# Nanobody substitutions against an Accumulibacter coiled-coil protein

The target is a coiled coil domain-containing protein from Candidatus Accumulibacter, possibly just one domain of it: MSLKETKDAYIGKLKLQLDEWSADLDAIEAKARQADVEFKEKYQAKAEELRYQKTLAQGRINALQEAADDAWEELRNGSESIWGTVRQTFADAKAKFANK

The starting nanobody, numbered sequentially: QVQLVESGGGLVQAGGSLRLSCAASGRTFSIRLMGWFRQAPGKEREFVAAISSISGTTYYADSVKGRFTISRDNAKNTVYLQMNSLKPEDTAVYYCAAGLSGSFFYDDPELYDYWGQGTQVTVSS

Computed backbone of the complex, before any changes:
Amino acid sequence: MSLKETKDAYIGKLKLQLDEWSADLDAIEAKARQADVEFKEKYQAKAEELRYQKTLAQGRINALQEAADDAWEELRNGSESIWGTVRQTFADAKAKFANK
Amino acid sequence: QVQLVESGGGLVQAGGSLRLSCAASGRTFSIRLMGWFRQAPGKEREFVAAISSISGTTYYADSVKGRFTISRDNAKNTVYLQMNSLKPEDTAVYYCAAGLSGSFFYDDPELYDYWGQGTQVTVSS
């Protein structure tokens, strides 16, 4: 098994997760557009927070893609807490806005 | 543009089964969520089931859990609703819907962007 295959598999998993977070963000933004004035700021504030988190996640994926094959595992290890924070922020938002 | 065409509706006796299909065409690569809604005479449209086009995660209304199964065939851009143990209260027009947003608000019809014309399901006692 080559290091390139392991790196590519890891990045592929992260890209799938980013696609799901992007879709979640799009749904929150759509909800903000239709919301009554009294709820609009709530959705907009959450969308801003999640948009920032998505940007962090995209940046980590870009850095991993550009890393040399022999350096990518150290970069992955150094970014796992950031990735965990992004995951938790999206999970918390999803739980908070879950339908009744 | 996305077009949705439902099929498979009909008349069935209580306790029976029916399988609905929803074929999507057009810009199907943009679809993130597929769902089924239903509307009985004199009632509001209600959520039935949804499936994420991204992850394949499925969602069900409580009234159909354990009886209905949503699935998809990506090669055919088709979503299915297998309805088992049908009851007279399942009688409704069933609508397929597609959302360009994700599954965050999967049971909110306002977040679905495209709708089919509907297919009648009638369950006799």

All structures here are computed, so every effect on binding is a prediction, not a measurement.

## The CDR loops and the target's helices

Would tryptophan's smaller aromatic relative, tyrosine, in place of the binder's Phe104 mature affinity? No, it erodes predicted affinity. Phe104, in CDR3, lies against target Asp24, Ile28, Ala93, Lys94 and Phe97, while the variant has no reliable docking position. The added hydroxyl may be awkward to bury in this largely nonpolar patch.

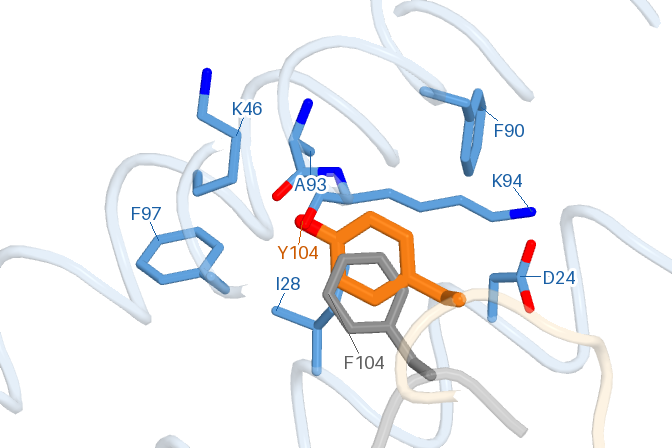
Tyrosine in place of Phe104 near target Ile28, Ala93 and Phe97, with the old side chain gray, the new one orange and target residues blue. Throughout, dashed lines are the polar contacts of just the one model drawn; the text goes by what most predictions agree on, which may be fewer bonds.

Could lysine in place of Ile54 boost binding? No, predicted binding falls. This CDR2 isoleucine rests on target Asp19 and Glu20, which makes a positive charge look attractive, yet no dependable complex emerges. Compact packing may matter more here than charge.

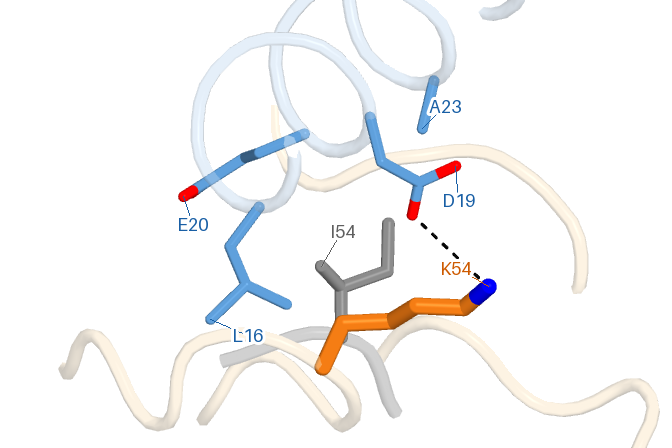
Lysine in place of Ile54, near target Asp19 and Glu20.

Gain, loss or no change from alanine in place of Gly102, aspartate in place of Phe105 and serine in place of Glu110? A predicted loss. In the parent, the best design so far, Gly102 makes a backbone hydrogen bond with target Ala23, and Glu110 bonds to target Gln34. Phe105 covers target Ala27, Ile28, Lys31, Tyr43 and Phe97. The variant's placement is uncertain; a charge on that greasy surface is one plausible cause.

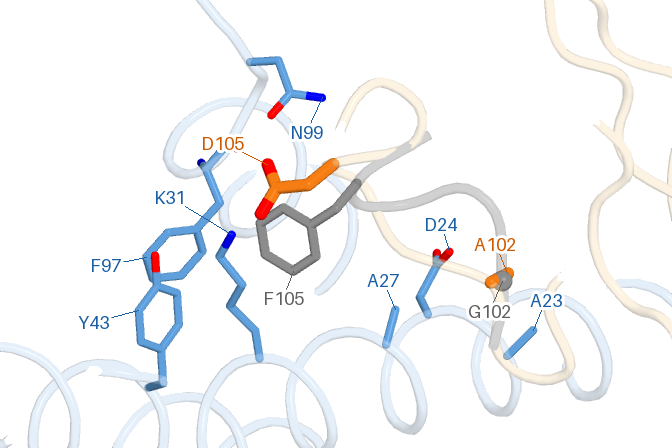
Aspartate at 105 and alanine at 102, overlaid on the parent's pose near target Ala23, Ala27 and Phe97.

Do isoleucine in place of Gly102 and glutamine in place of Phe104 make a stronger, weaker or unchanged binder? A weaker one, by prediction, with no settled pose. Isoleucine may crowd the backbone's approach to target Ala23, and glutamine brings a polar amide to a nonpolar patch. Either could be responsible.

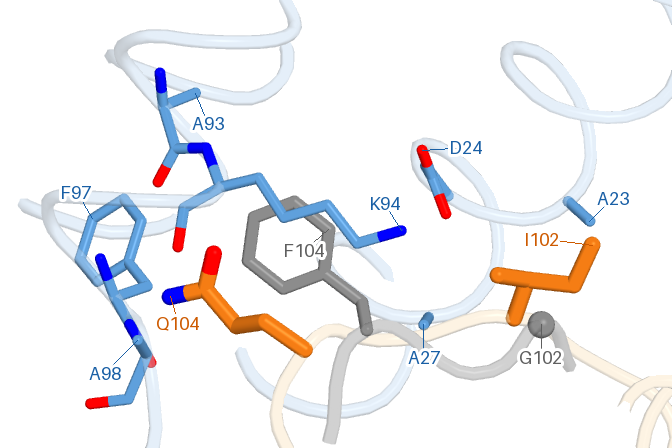
Glutamine at 104 and isoleucine at 102, overlaid on the parent's pose near target Ala23, Lys94 and Phe97.

Does binding survive asparagine in place of both Ser101 and Gly102, with aspartate in place of Phe105? No, it is predicted to weaken. Ser101 normally sits against target Ala27, but the variant cannot be placed with assurance. As in the third round, the glycine and phenylalanine go together, so their effects remain entangled.

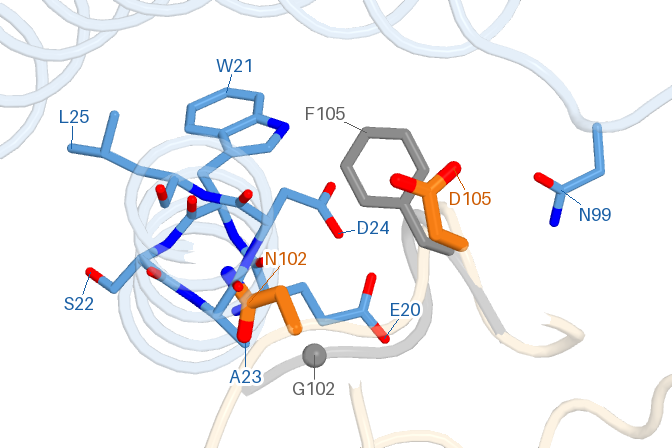
Aspartate at 105 and asparagine at 102, overlaid on the parent's pose near target Ala23, Asp24 and Asn99.

Would leucine in place of Phe104 and tyrosine in place of Leu111 mature affinity? No, computed affinity declines and the docking is unresolved. Leucine keeps position 104 nonpolar but smaller, while tyrosine adds bulk where Leu111 meets target Ala30. This round alone cannot separate the two.

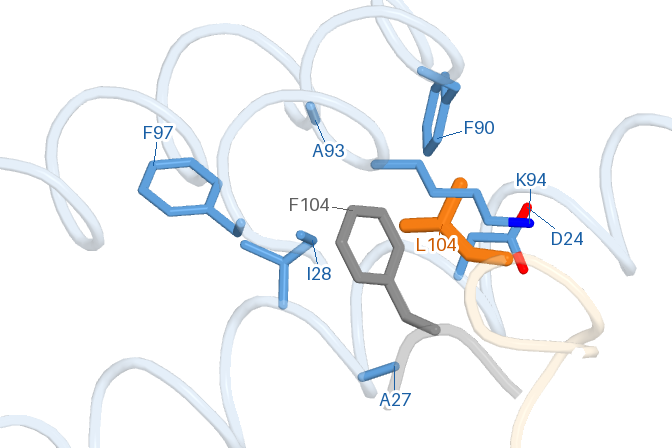
Leucine in place of Phe104, near target Ile28, Lys94 and Phe97.

Could valine in place of Arg32 and arginine in place of Phe104 strengthen binding? No, the model expects weaker binding and finds no convincing arrangement. Arg32, in CDR1, touches target Ala23 and forms a salt bridge with target Asp26. Valine cannot pair that way, and arginine at 104 would bring positive charge near target Lys94.

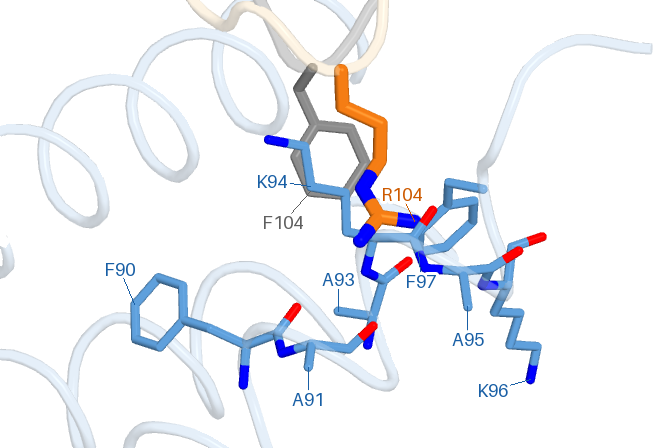
Arginine at 104, overlaid on the parent's pose near target Ala93, Lys94 and Phe97.

Gain, loss or no change from leucine alone in place of Phe104? A predicted gain, and this design becomes the parent. Leucine touches only Ile28 and Lys94 of the phenylalanine's target partners, so added contact is not the explanation; it may simply fit more comfortably. The result points to Tyr111 as the likely liability in the sixth round.

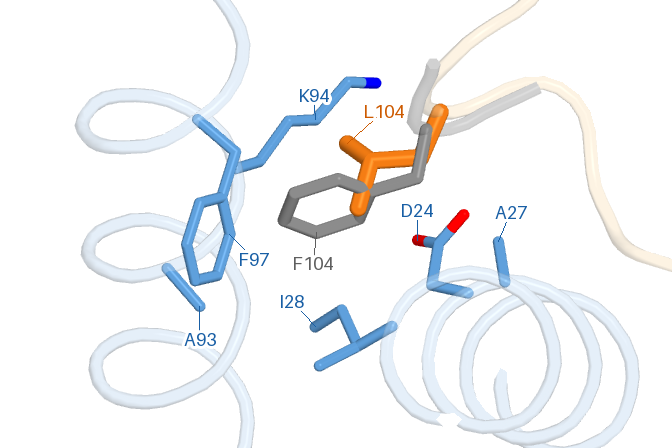
Leucine in place of Phe104, beside target Ile28 and Lys94.

## CDR3 and its flanking contacts

Does serine in place of Gly102 make a stronger, weaker or unchanged binder? A much weaker one, in the prediction. Glycine bonds to target Ala23 backbone to backbone, whereas the serine variant has no trustworthy pose. Probably even a small side chain obstructs this close approach or disturbs the loop's shape.

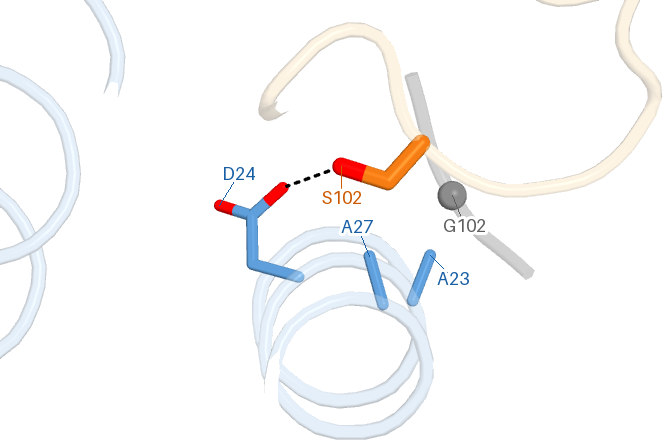
Serine in place of Gly102, near target Ala23, Asp24 and Ala27.

Does binding survive alanine in place of Asp108? No, predicted binding drops sharply. The CDR3 aspartate forms a salt bridge with target Lys31, which a methyl group cannot replace. The variant docks unreliably, suggesting that this charge pair helps anchor the loop.

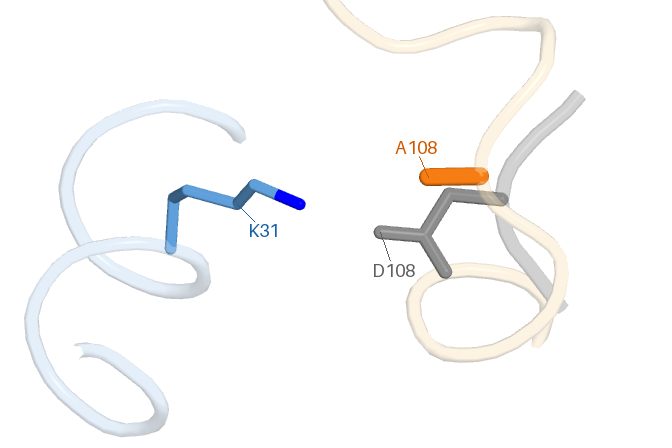
Alanine in place of Asp108, near target Lys31.

Would glutamate in place of Arg32, tyrosine in place of Phe105 and arginine in place of Glu110 mature affinity? No, modelled affinity falls steeply and the pose is undetermined. Glutamate could repel target Asp26, and tyrosine adds a hydroxyl to the ring lying on target Ile28 and Phe97. Arginine reverses the charge where Glu110 has a backbone hydrogen bond with target Gln34. Any of these may contribute.

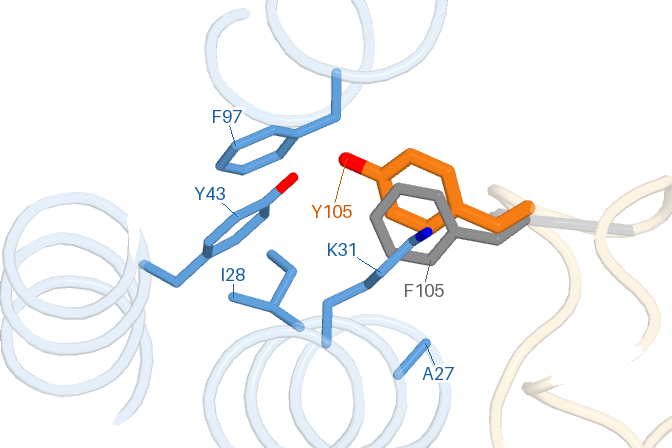
Tyrosine at 105, overlaid on the parent's pose near target Ile28, Lys31 and Phe97.

Could threonine in place of Ser101, tryptophan in place of Leu104 and serine in place of Glu110 boost binding? Yes, predicted binding rises, and all three pass into the new parent. Trp104 keeps target Ile28 and Lys94 and adds Asp24, Leu50, Phe90, Ala93 and Ala98. It also hydrogen bonds to target Asp24 and, through the backbone, to target Asn99. The indole offers a broad nonpolar face and a hydrogen-bond donor, which plausibly suits a greasy pocket with an acidic edge.

Meanwhile, Thr101 reaches target Asp26 as well as Ala27, Ser110 bonds to target Gln34, and the binder's unchanged Asp107 gains a hydrogen bond to target Asn99. The credit belongs to the combination.

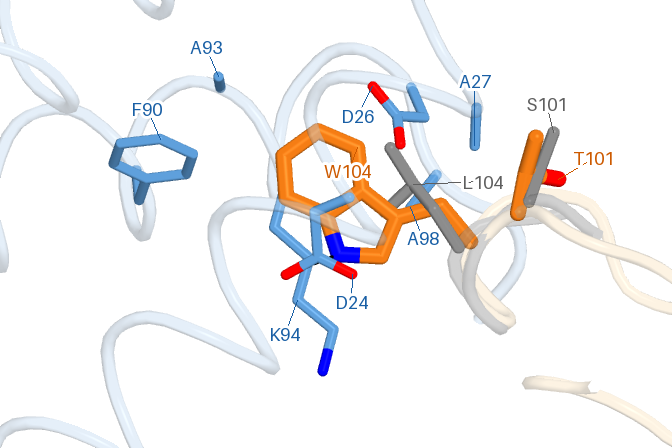
Tryptophan in place of Leu104 and threonine in place of Ser101, near target Asp24, Asp26, Phe90 and Lys94.

## Around the rim of the interface

Gain, loss or no change from glycine in place of Ser55, alanine in place of Gly102 and isoleucine in place of Leu111? A large predicted loss, with no clear binding position. In the parent, Ser55 only grazes target Glu20, and Leu111 now rests on target Lys31. Losing Gly102 is a reasonable suspect, given the serine result, but is not isolated here.

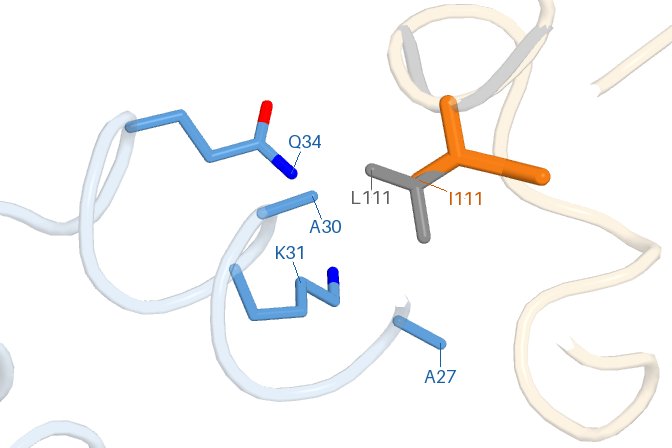
Isoleucine at 111, overlaid on the parent's pose near target Ala30, Lys31 and Gln34.

Do glutamine in place of Arg32 and tryptophan in place of Ile54 make a stronger, weaker or unchanged binder? A far weaker one is predicted, its docking uncertain. Glutamine lacks the charge to pair with target Asp26, and tryptophan may be too bulky against target Asp19 and Glu20.

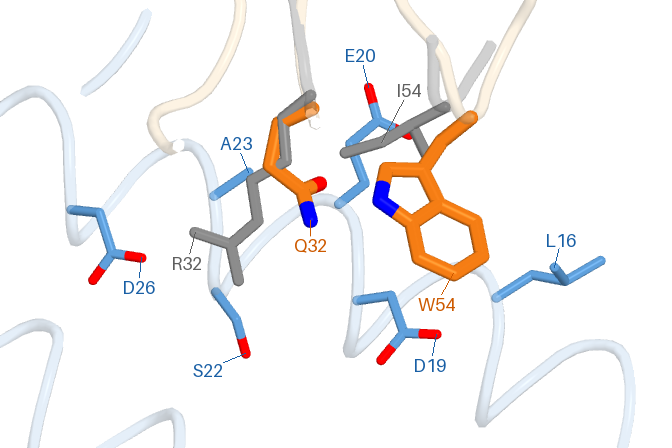
Tryptophan in place of Ile54 and glutamine in place of Arg32, near target Asp19, Glu20 and Asp26.

Does binding survive asparagine in place of Ser103? No, it is expected to weaken greatly. Both residues merely brush target Asp24, so the contacts do not explain the drop.

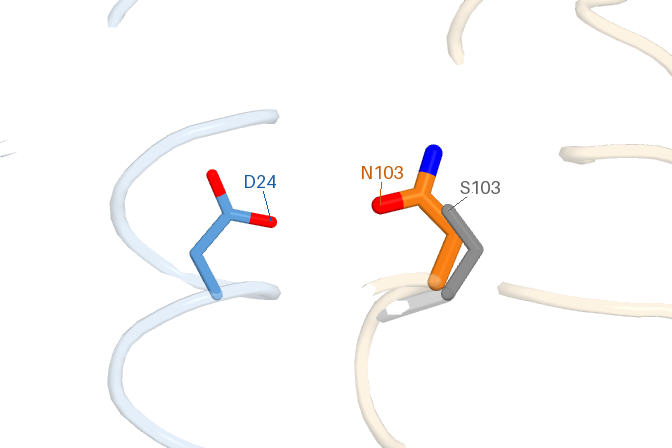
Asparagine in place of Ser103, near target Asp24.

Would glycine in place of Thr101 and phenylalanine in place of Tyr106 mature affinity? No, predicted affinity erodes badly and no firm pose appears. Glycine removes the side chain that meets target Asp26 and Ala27, and may loosen CDR3. Phenylalanine removes the hydroxyl from a residue lying against target Asn99. Their shares are unknown.

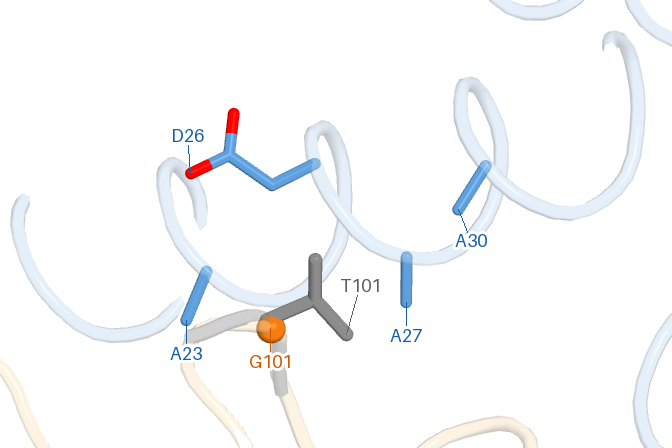
Glycine in place of Thr101, near target Asp26 and Ala27.

Could isoleucine in place of both Arg32 and Leu111 strengthen binding? No, computed binding is much poorer, and the complex is ill defined. The first substitution forfeits the salt bridge to target Asp26; the second shifts a side-chain branch beside target Lys31, possibly spoiling the fit.

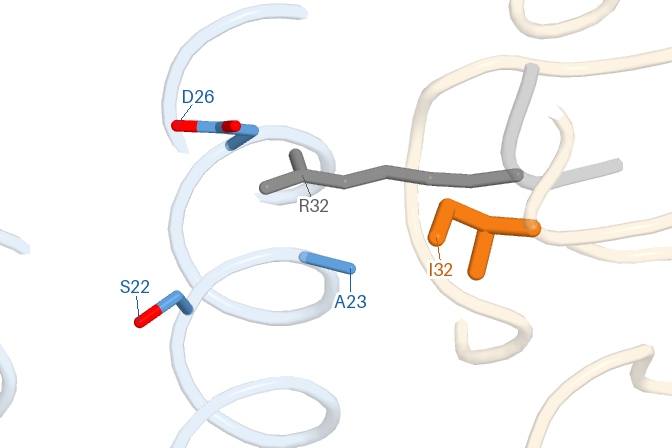
Isoleucine in place of Arg32, near target Ala23 and Asp26.

Gain, loss or no change from tyrosine in place of Arg32? A heavy predicted loss, without a reliable pose. A ring might cover target Ala23 but cannot form a salt bridge with target Asp26. This lone substitution suggests that arginine's charge or flexible reach matters, consistent with the earlier combinations.

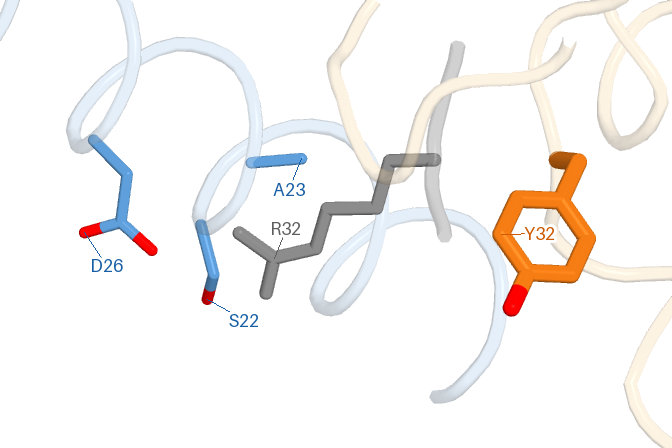
Tyrosine in place of Arg32, near target Ser22, Ala23 and Asp26.

Do threonine in place of Ser53 and arginine in place of Ser55 make a stronger, weaker or unchanged binder? A stronger one, by prediction, and both are kept. Where Ser55 only skims target Glu20, arginine lies along Leu16 and Glu20, hydrogen bonds to Gln17 and forms a salt bridge with Glu20. Position 53 has no consistent target contact before or after. Arginine is therefore the likelier contributor, though it is not tested alone.

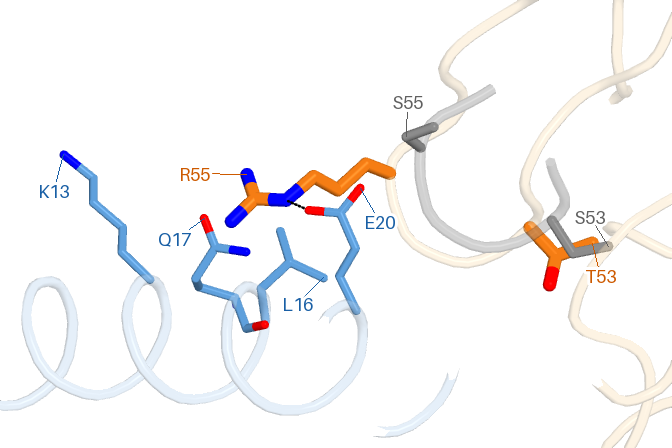
Arginine in place of Ser55 and threonine in place of Ser53, near target Leu16, Gln17 and Glu20.

## The interface as a whole

The best design carries Thr53, Arg55, Thr101, Trp104 and Ser110. It is predicted to bind far better than the starting nanobody, although confidence in its interface is only moderate.

Its sequence: QVQLVESGGGLVQAGGSLRLSCAASGRTFSIRLMGWFRQAPGKEREFVAAISTIRGTTYYADSVKGRFTISRDNAKNTVYLQMNSLKPEDTAVYYCAAGLTGSWFYDDPSLYDYWGQGTQVTVSS

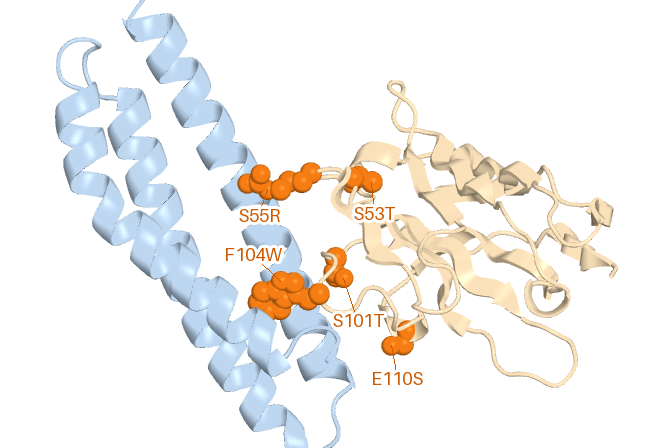
The whole final complex, with the target pale blue, the binder pale orange and side chains that differ from the start as orange spheres.

What does this target want from a binder? The predictions favor a nonpolar CDR3 core, with Trp104 reaching target Ile28, Leu50 and Phe90, and Phe105 covering target Ala27, Ile28 and Phe97. They favor glycine at 102 for the backbone bond to target Ala23, and serine over asparagine at 103. Thr101, Tyr106, Ser110 and Leu111 supply supporting contacts, though none is tested singly.

Around that core, the models prefer matched charges: Asp108 for target Lys31 and Arg55 for target Glu20. They also favor keeping the compact Ile54, along with Arg32, although the latter's salt bridge to target Asp26 is absent from the final model, leaving only its contact with Ala23.

The predictions argue against any side chain at 102, tyrosine at 104, lysine at 54 and removing the charge at 32 or 108. On evidence from combinations only, they also discourage glutamine or arginine at 104, aspartate or tyrosine at 105, and tyrosine at 111.